Side-chain replacements in a minibinder against Haliotis CB1 cannabinoid receptor-interacting protein 1-like

Target sequence: MASNFKVFLAFTKQPKDEPVYQKQDGQRFSVCNTIKLNVNSTYTVSVVIRPQRTLLRLQIQGENLGLNQVKPERDDDDSCKYQASWVTVGFEQSKSAERKELPVVLEMSNGVYMKLALQCKFYPEEETQHCHWGQPLHNIEYECNVPDGCTYVDITSTKLL

Starting binder, 63 residues: QLSLISRIVRFFGKKNKAEFLAFLAENPDLLAAFERGEITASELKLAFREWQKRQKRQSSADQ

Modelled complex:
Amino acid sequence: MASNFKVFLAFTKQPKDEPVYQKQDGQRFSVCNTIKLNVNSTYTVSVVIRPQRTLLRLQIQGENLGLNQVKPERDDDDSCKYQASWVTVGFEQSKSAERKELPVVLEMSNGVYMKLALQCKFYPEEETQHCHWGQPLHNIEYECNVPDGCTYVDITSTKLL
Amino acid sequence: QLSLISRIVRFFGKKNKAEFLAFLAENPDLLAAFERGEITASELKLAFREWQKRQKRQSSADQ
Repeated sequence: MASNFKVFLAFTKQPKDEPVYQKQDGQRFSVCNTIKLNVNSTYTVSVVIRPQRTLLRLQIQGENLGLNQVKPERDDDDSCKYQASWVTVGFEQSKSAERKELPVVLEMSNGVYMKLALQCKFYPEEETQHCHWGQPLHNIEYECNVPDGCTYVDITSTKLL
Repeated sequence: QLSLISRIVRFFGKKNKAEFLAFLAENPDLLAAFERGEITASELKLAFREWQKRQKRQSSADQ
């Protein structure tokens, strides 16, 4: 049987847990929204899956992150919550018109996997004027379906909130 | 086929890749700890960033 669930993905910049920012690029790029990040910075990556589904691995650009499961706020919460630390060491700042694709892979129980490609722009370390221009991005909400007999996740809707 | 280190540097810029390899040569204990799974890739990358900062301070002081 096919199954439906939601995945919520968020990035917050350490140490103050500040949200990252995004801007709308319109039709100039294949993806209309760009997530703005600093190089040489530490982010908390948060994943919430509803209804409950175990997340086994979280990869960003091929790096497996150390997942910690977070206790739900309420006992009757039907969500699984996870956090991991991610550092942007090694990236170079983006040129003015440049956008970088950031692959993200979520491996769930029963061999189910979800692949994302986030459009990003990298700013100098501690730069805020341009990196914080745009709208705060609190969550990316994915509507997900695993078709019957498949192990890949089909993303049917994406909302930036 | 790819080493653990090759996976980390795959997405590094050319300058950062060269500096990272120099960092590993200067810090064989950190490399060994990473290969044994005692520290994470993120911890190794943060140690590298601190090394970069020290190199920049030393370079400025020599001028």

The site spans strands and loops of the target. Target V87, V89 and G90 offer nonpolar surface and exposed backbone, with polar N40 and Q61 and acidic E63 and E125 around them. The binder meets this surface with a loop carrying F11, F12 and G13, with N16 in helix 2, and with A41, S42, K45, L46, F48 and R49 in helix 4. All structures here are generated by modelling, and the binding effects are predicted from them rather than measured.

Trial 1 makes F12N and L46A in the starting design. This form is predicted to grip the target far less tightly. Binder F12 originally lies against target V89 and G90, and binder L46 against target V87. The variant cannot be placed reliably. Loss of nonpolar cover over both valines is a likely cause, though the two replacements cannot be separated.

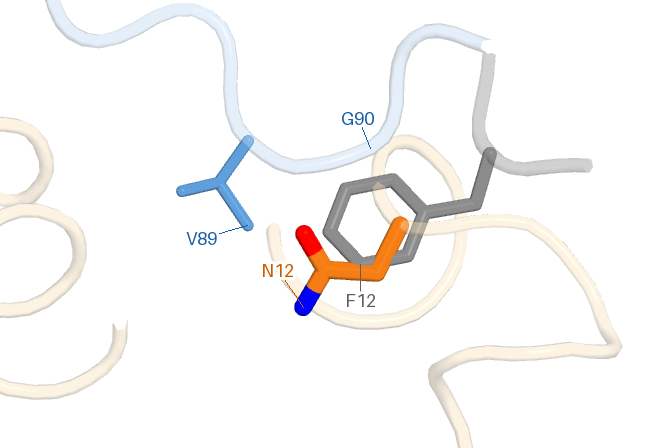
F12N beside target V89 and G90, with the old side chain gray, the new one orange and target residues blue. These views use one predicted model apiece and draw its polar contacts as dashes; the description keeps to bonds found in a majority of the models.

Trial 2 pairs F12R with R49L. Predicted affinity is lower than for the running best. Binder R12 makes a backbone hydrogen bond with target G90 but brings its positive charge near target K100. Binder L49 still touches target N40 and V89 but cannot keep the salt bridge to E125. The binder shifts, and its G13 and N16 lose their hydrogen bonds to target G90. Both charge changes plausibly contribute.

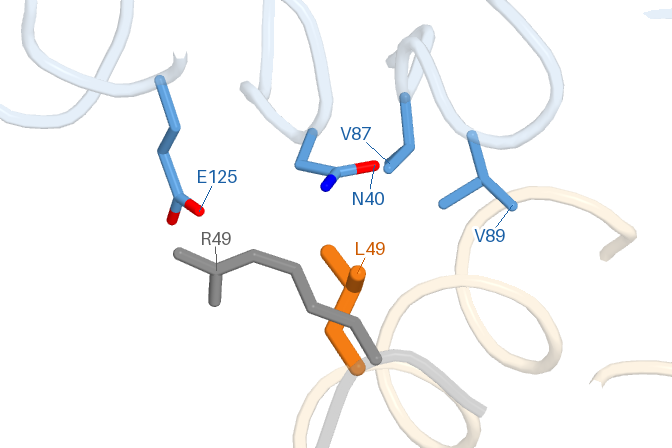
R49L with target N40, V87, V89 and E125.

Trial 3 combines K15R in helix 2 with F48I. The modelled hold on the target is much weaker. Binder K15 only grazes target E92, whereas binder F48 rests on target V89. No dependable pose emerges, but a shorter, branched isoleucine may fail to reach the surface the ring covers.

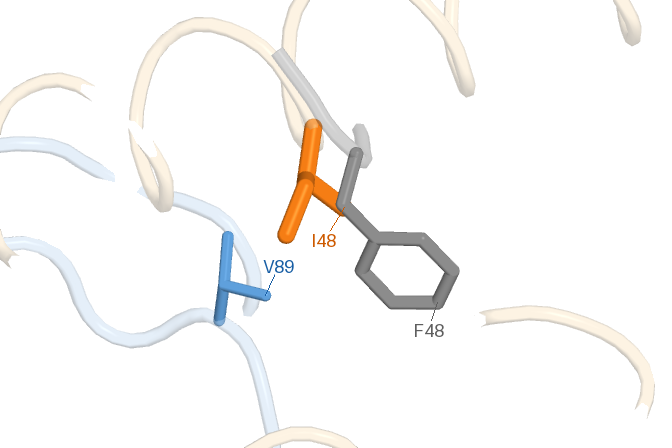
F48I beside target V89.

Trial 4 introduces F11A and K45R. The computed outcome is negative for binding. In the running best, F11 touches target Q61, while K45 forms a salt bridge with target E63, hydrogen bonds to the V87 backbone and lies along V87 and V89. The new contacts are uncertain. Arginine keeps the charge, so the missing ring or arginine's broader tip may be responsible.

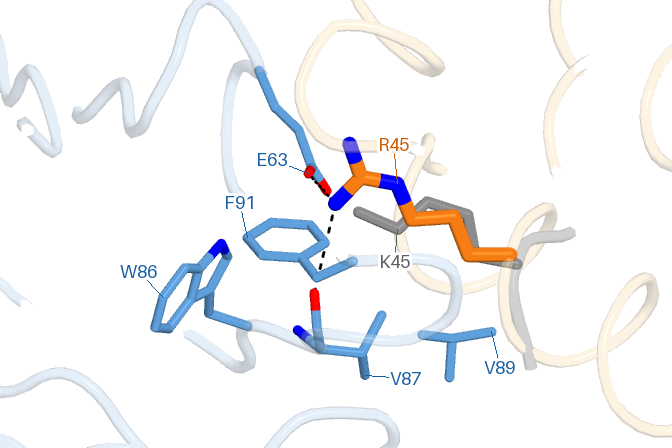
K45R with target E63, V87 and V89.

Trial 5 makes F12V and R49S. This form is expected to grip the target less tightly. Binder V12 reaches target V89 but no longer G90, and the short S49 gives up the salt bridge and most of arginine's packing. Binder K53 picks up target E125, but binder G13 and N16 lose their hydrogen bonds to target G90. The substitute charge pair apparently does not repay these losses.

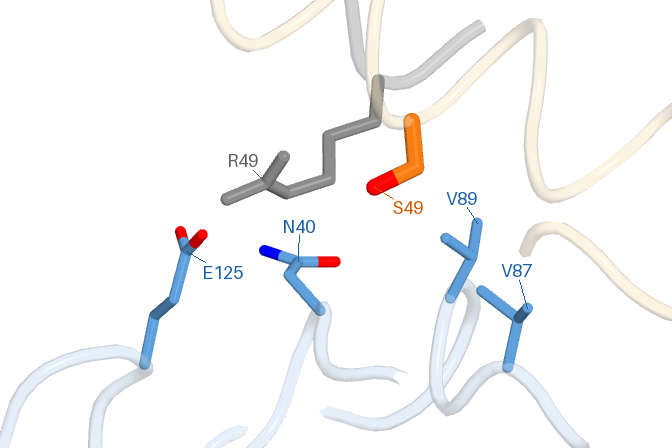
R49S with target N40, V87, V89 and E125.

Trial 6 pairs R7N in helix 1 with S42A. Predicted affinity is higher, and this variant becomes the running best. Binder R7 has no steady partner, whereas N7 touches target G62. Binder A42 gives up serine's hydrogen bond to target E63 but stays on V87, a suitable neighbour for a methyl group. Elsewhere, binder G13 loses its backbone bond to target G90, while binder F11 gains one to target E92 and settles against K100 and F122. This fuller seating of F11 may explain the gain, which cannot be assigned to either replacement alone.

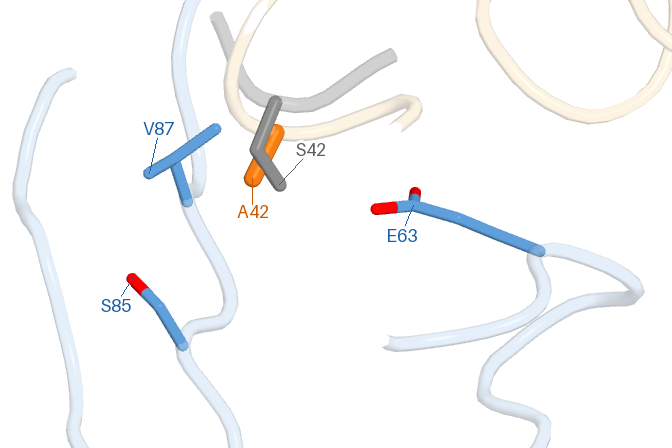
S42A with target E63, S85 and V87.

Trial 7 adds F48Y and R49K to that design. The binder's predicted hold is much weaker. The original residues both lie on target V89, and binder R49 also reaches target N40 and E125. The variant has no trustworthy pose despite keeping a ring and a positive charge, which suggests that the added hydroxyl or the lost guanidinium group matters.

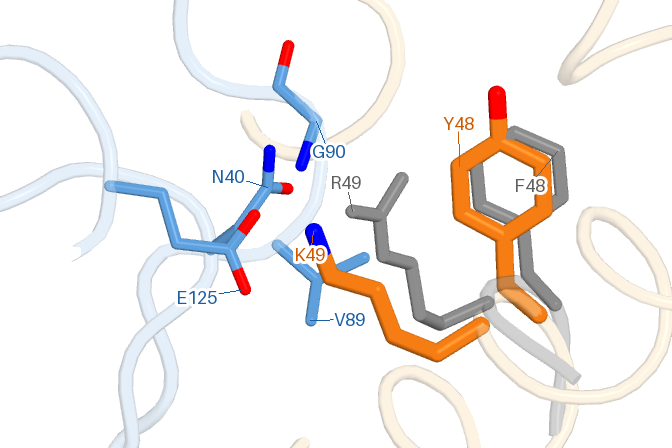
R49K and F48Y, laid onto the earlier design's pose, with target N40, V89, G90 and E125.

Trial 8 introduces G13L and F48E. The computed outcome is strongly negative for binding. Binder G13 only brushes target G90 and E92, but glycine may allow a loop shape that leucine resists. Glutamate at binder position 48 would put a charge where a ring covers target V89. Both explanations are tentative, since the variant's placement is unresolved.

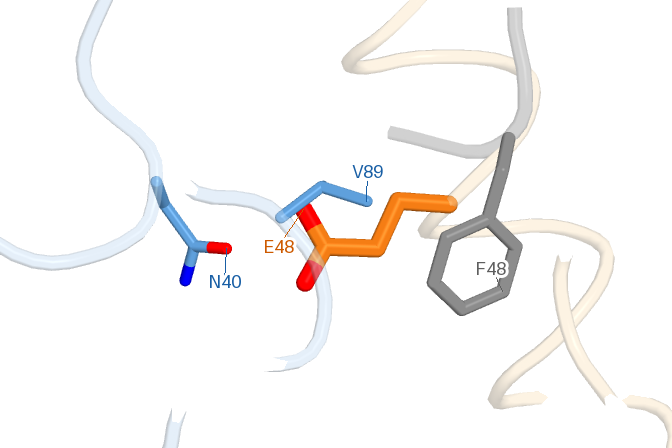
F48E with target N40 and V89.

Trial 9 makes A41L and K45F. This form is predicted to grip far less tightly. Binder A41 sits against target E63, the salt-bridge partner of binder K45. The new contacts cannot be read with confidence, but two bulky nonpolar groups might crowd helix 4 away from the surface.

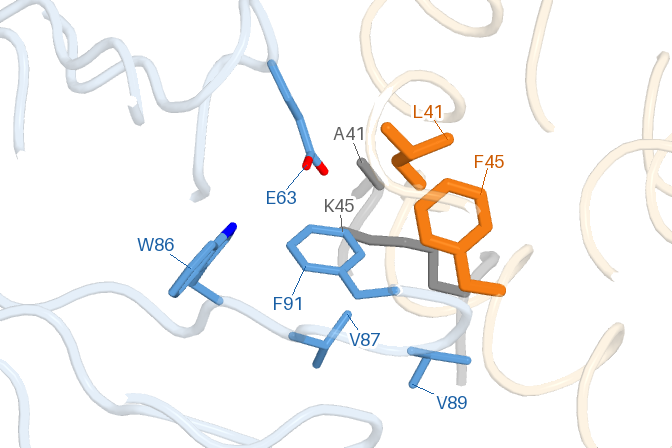
K45F and A41L with target E63, V87 and V89.

Trial 10 pairs the reversion N7R with F12R. Predicted affinity is far lower than for the running best. There, binder N7 touches target G62 and binder F12 covers target V89, G90 and F91. The variant finds no reliable pose. As in trial 2, arginine seems a poor substitute for the ring on this largely nonpolar patch, though the reversion may also cost something.

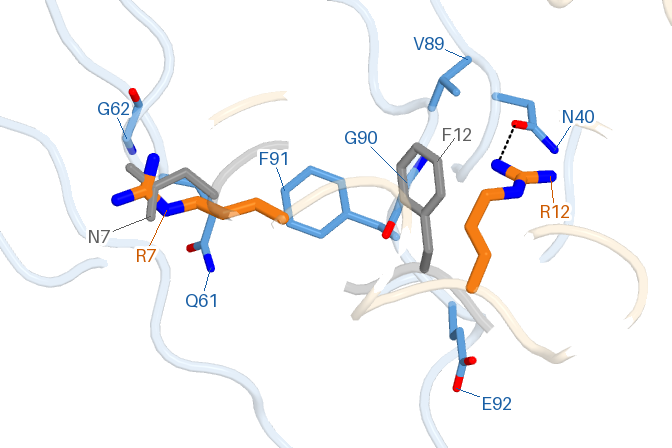
F12R and N7R with target Q61, G62, V89, G90 and F91.

Trial 11 combines F11Y and F12Y. The modelled hold is much weaker. Binder Y11 keeps only target Q61, losing F91, K100, F122 and the backbone bond to E92. Binder Y12 stays on target V89 and G90 and hydrogen bonds to the V89 backbone, but leaves F91. The added hydroxyls, which need room and polar partners, probably keep one or both rings from seating fully.

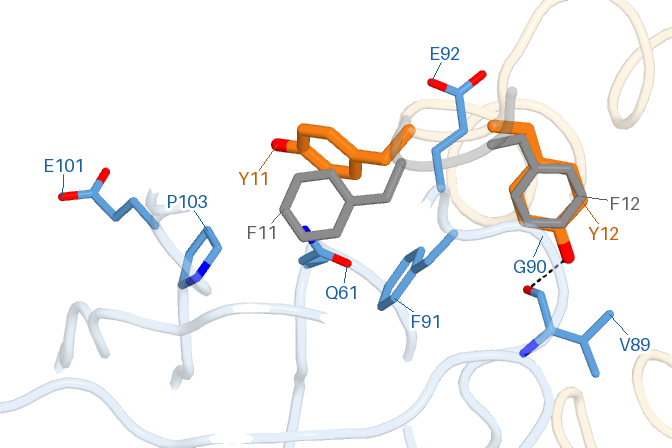
F11Y and F12Y with target Q61, V89, G90, F91 and E92.

Trial 12 introduces N7M and K45E. The computed effect on binding is strongly negative. Methionine replaces the small amide next to target G62, and glutamate reverses the charge facing target E63. Repulsion between the two acids is plausible, although there is no dependable structure to confirm it.

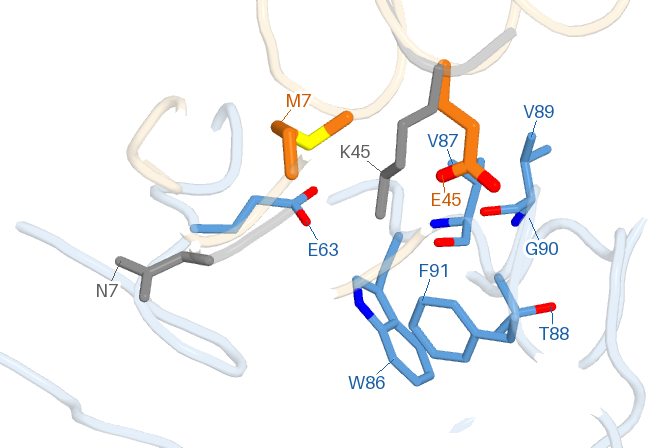
K45E and N7M, laid onto the earlier design's pose, with target E63, V87 and V89.

Trial 13 makes F11Y and F12N. This form is expected to grip far less tightly. Binder Y11 and N7 hydrogen bond to target Q61, and binder N12 to the backbone of target G90. However, the binder's loop loses target F91, E92, K100 and F122, its N16 leaves target G90, and its positions 12 and 49 come off target V89. New hydrogen bonds appear to be poor compensation for the lost packing.

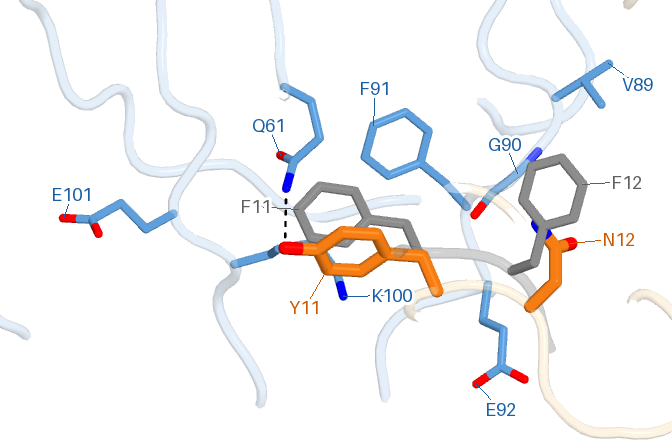
F11Y and F12N with target Q61, V89, G90, F91 and K100.

Trial 14 pairs R10N in the loop with K45L. Predicted affinity is higher, and both replacements are carried forward. Binder R10 leans on target Q61, which N10 hardly reaches. Binder L45 gives up the salt bridge and backbone hydrogen bond but still covers target V87 and V89. Binder N7 now contacts target Q61 and E63, hydrogen bonding to the latter. Leucine may suit the valines better than lysine while N7 satisfies the acid, but its share of the gain is not isolated.

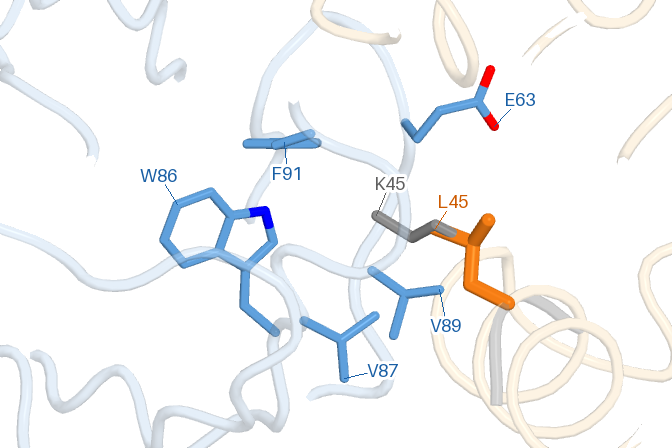
K45L with target E63, V87 and V89.

Trial 15 adds F11Y and F12V to the new running best. The predicted hold is much weaker. The binder's two phenylalanines share target F91 and between them reach V89, G90, K100 and F122. The variant's position is uncertain, but a more polar ring beside a smaller side chain likely disrupts that joint fit.

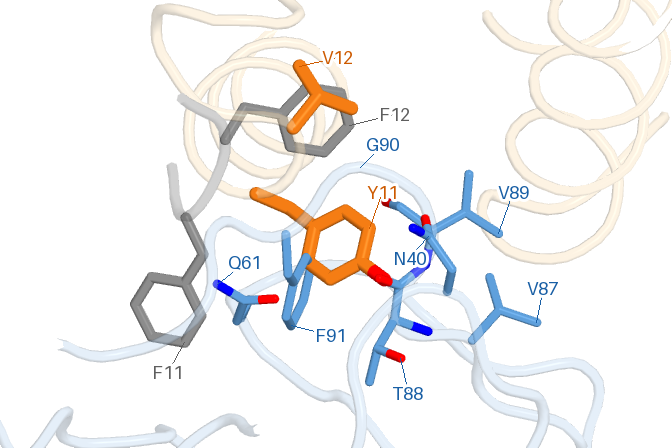
F11Y and F12V, laid onto the earlier design's pose, with target Q61, V89, G90 and F91.

Trial 16 introduces A42R and L46G. The computed outcome is strongly negative for binding. Both original residues rest on target V87, and no credible pose is found without them. Arginine may be too large and polar for alanine's place, while glycine removes a packing side chain and tends to destabilize helices.

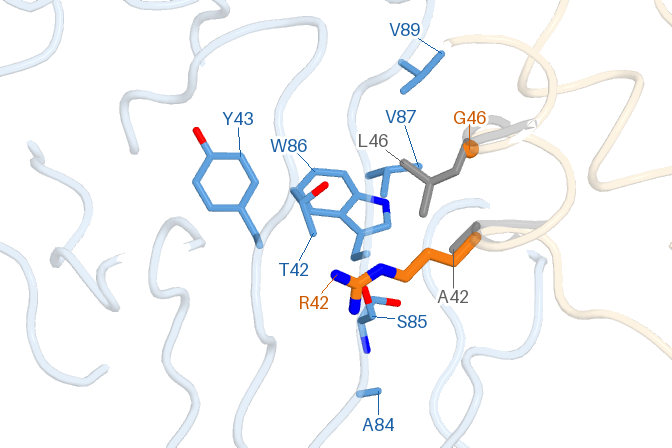
A42R and L46G, laid onto the earlier design's pose, with target T42, S85 and V87.

Trial 17 makes L46N and R49I. This form is predicted to grip far less tightly. Asparagine puts a polar amide where leucine meets target V87, and isoleucine cannot form arginine's salt bridge with target E125. Either mismatch could account for the result, as the new contacts remain undetermined.

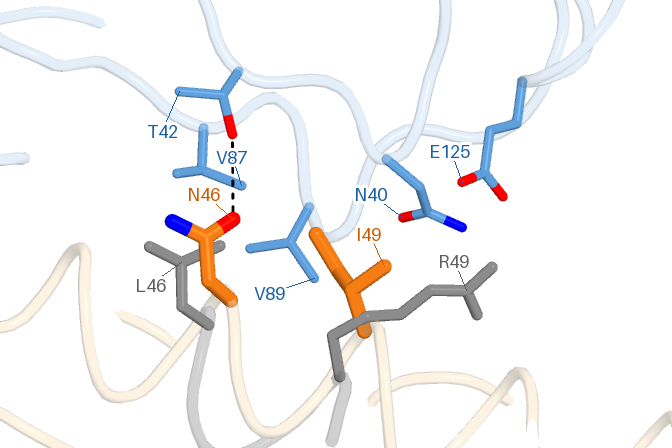
R49I and L46N with target N40, V87, V89 and E125.

The best design overall comes from trial 14 and carries R7N, R10N, S42A and K45L. Its interface is modelled with confidence, and it is predicted to bind far better than the starting design.

Final sequence: QLSLISNIVNFFGKKNKAEFLAFLAENPDLLAAFERGEITAAELLLAFREWQKRQKRQSSADQ

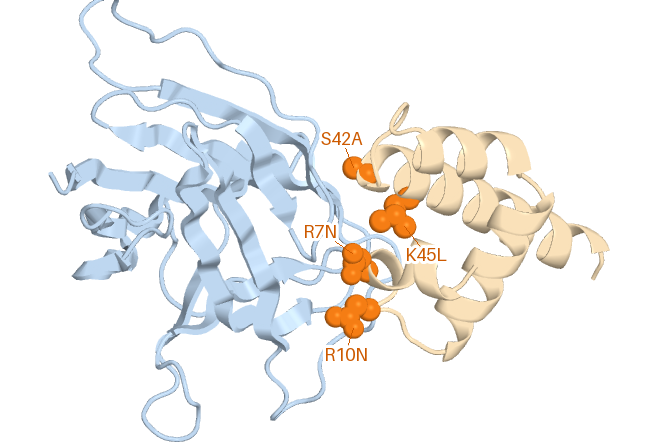
The whole final complex, with the target pale blue, the binder pale orange and side chains that differ from the start as orange spheres.

The predictions favor nonpolar cover over target V87, V89 and F91, with polar partners at the edges. Because the replacements come in pairs, each position's preference is an inference. In the binder's loop, phenylalanine is favored at both 11 and 12, the first against target Q61, F91, K100 and F122, the second against target V89, G90 and F91. On helix 4, the favored pattern is small alanines at 41 and 42, leucines at 45 and 46, and phenylalanine at 48. At the edges, binder N7 hydrogen bonds to target E63, binder N16 hydrogen bonds to the backbone of target G90, and binder R49 pairs with target E125. A salt bridge to target E63 appears dispensable.

The predictions disfavor designs that shrink the binder's interface phenylalanines or give those positions hydroxyls or charges, add bulk at 41 or 42, place an acid, arginine or a ring at 45, or give up L46 or R49. Extra hydrogen bonds are not expected to help when they come at the cost of the aromatic packing.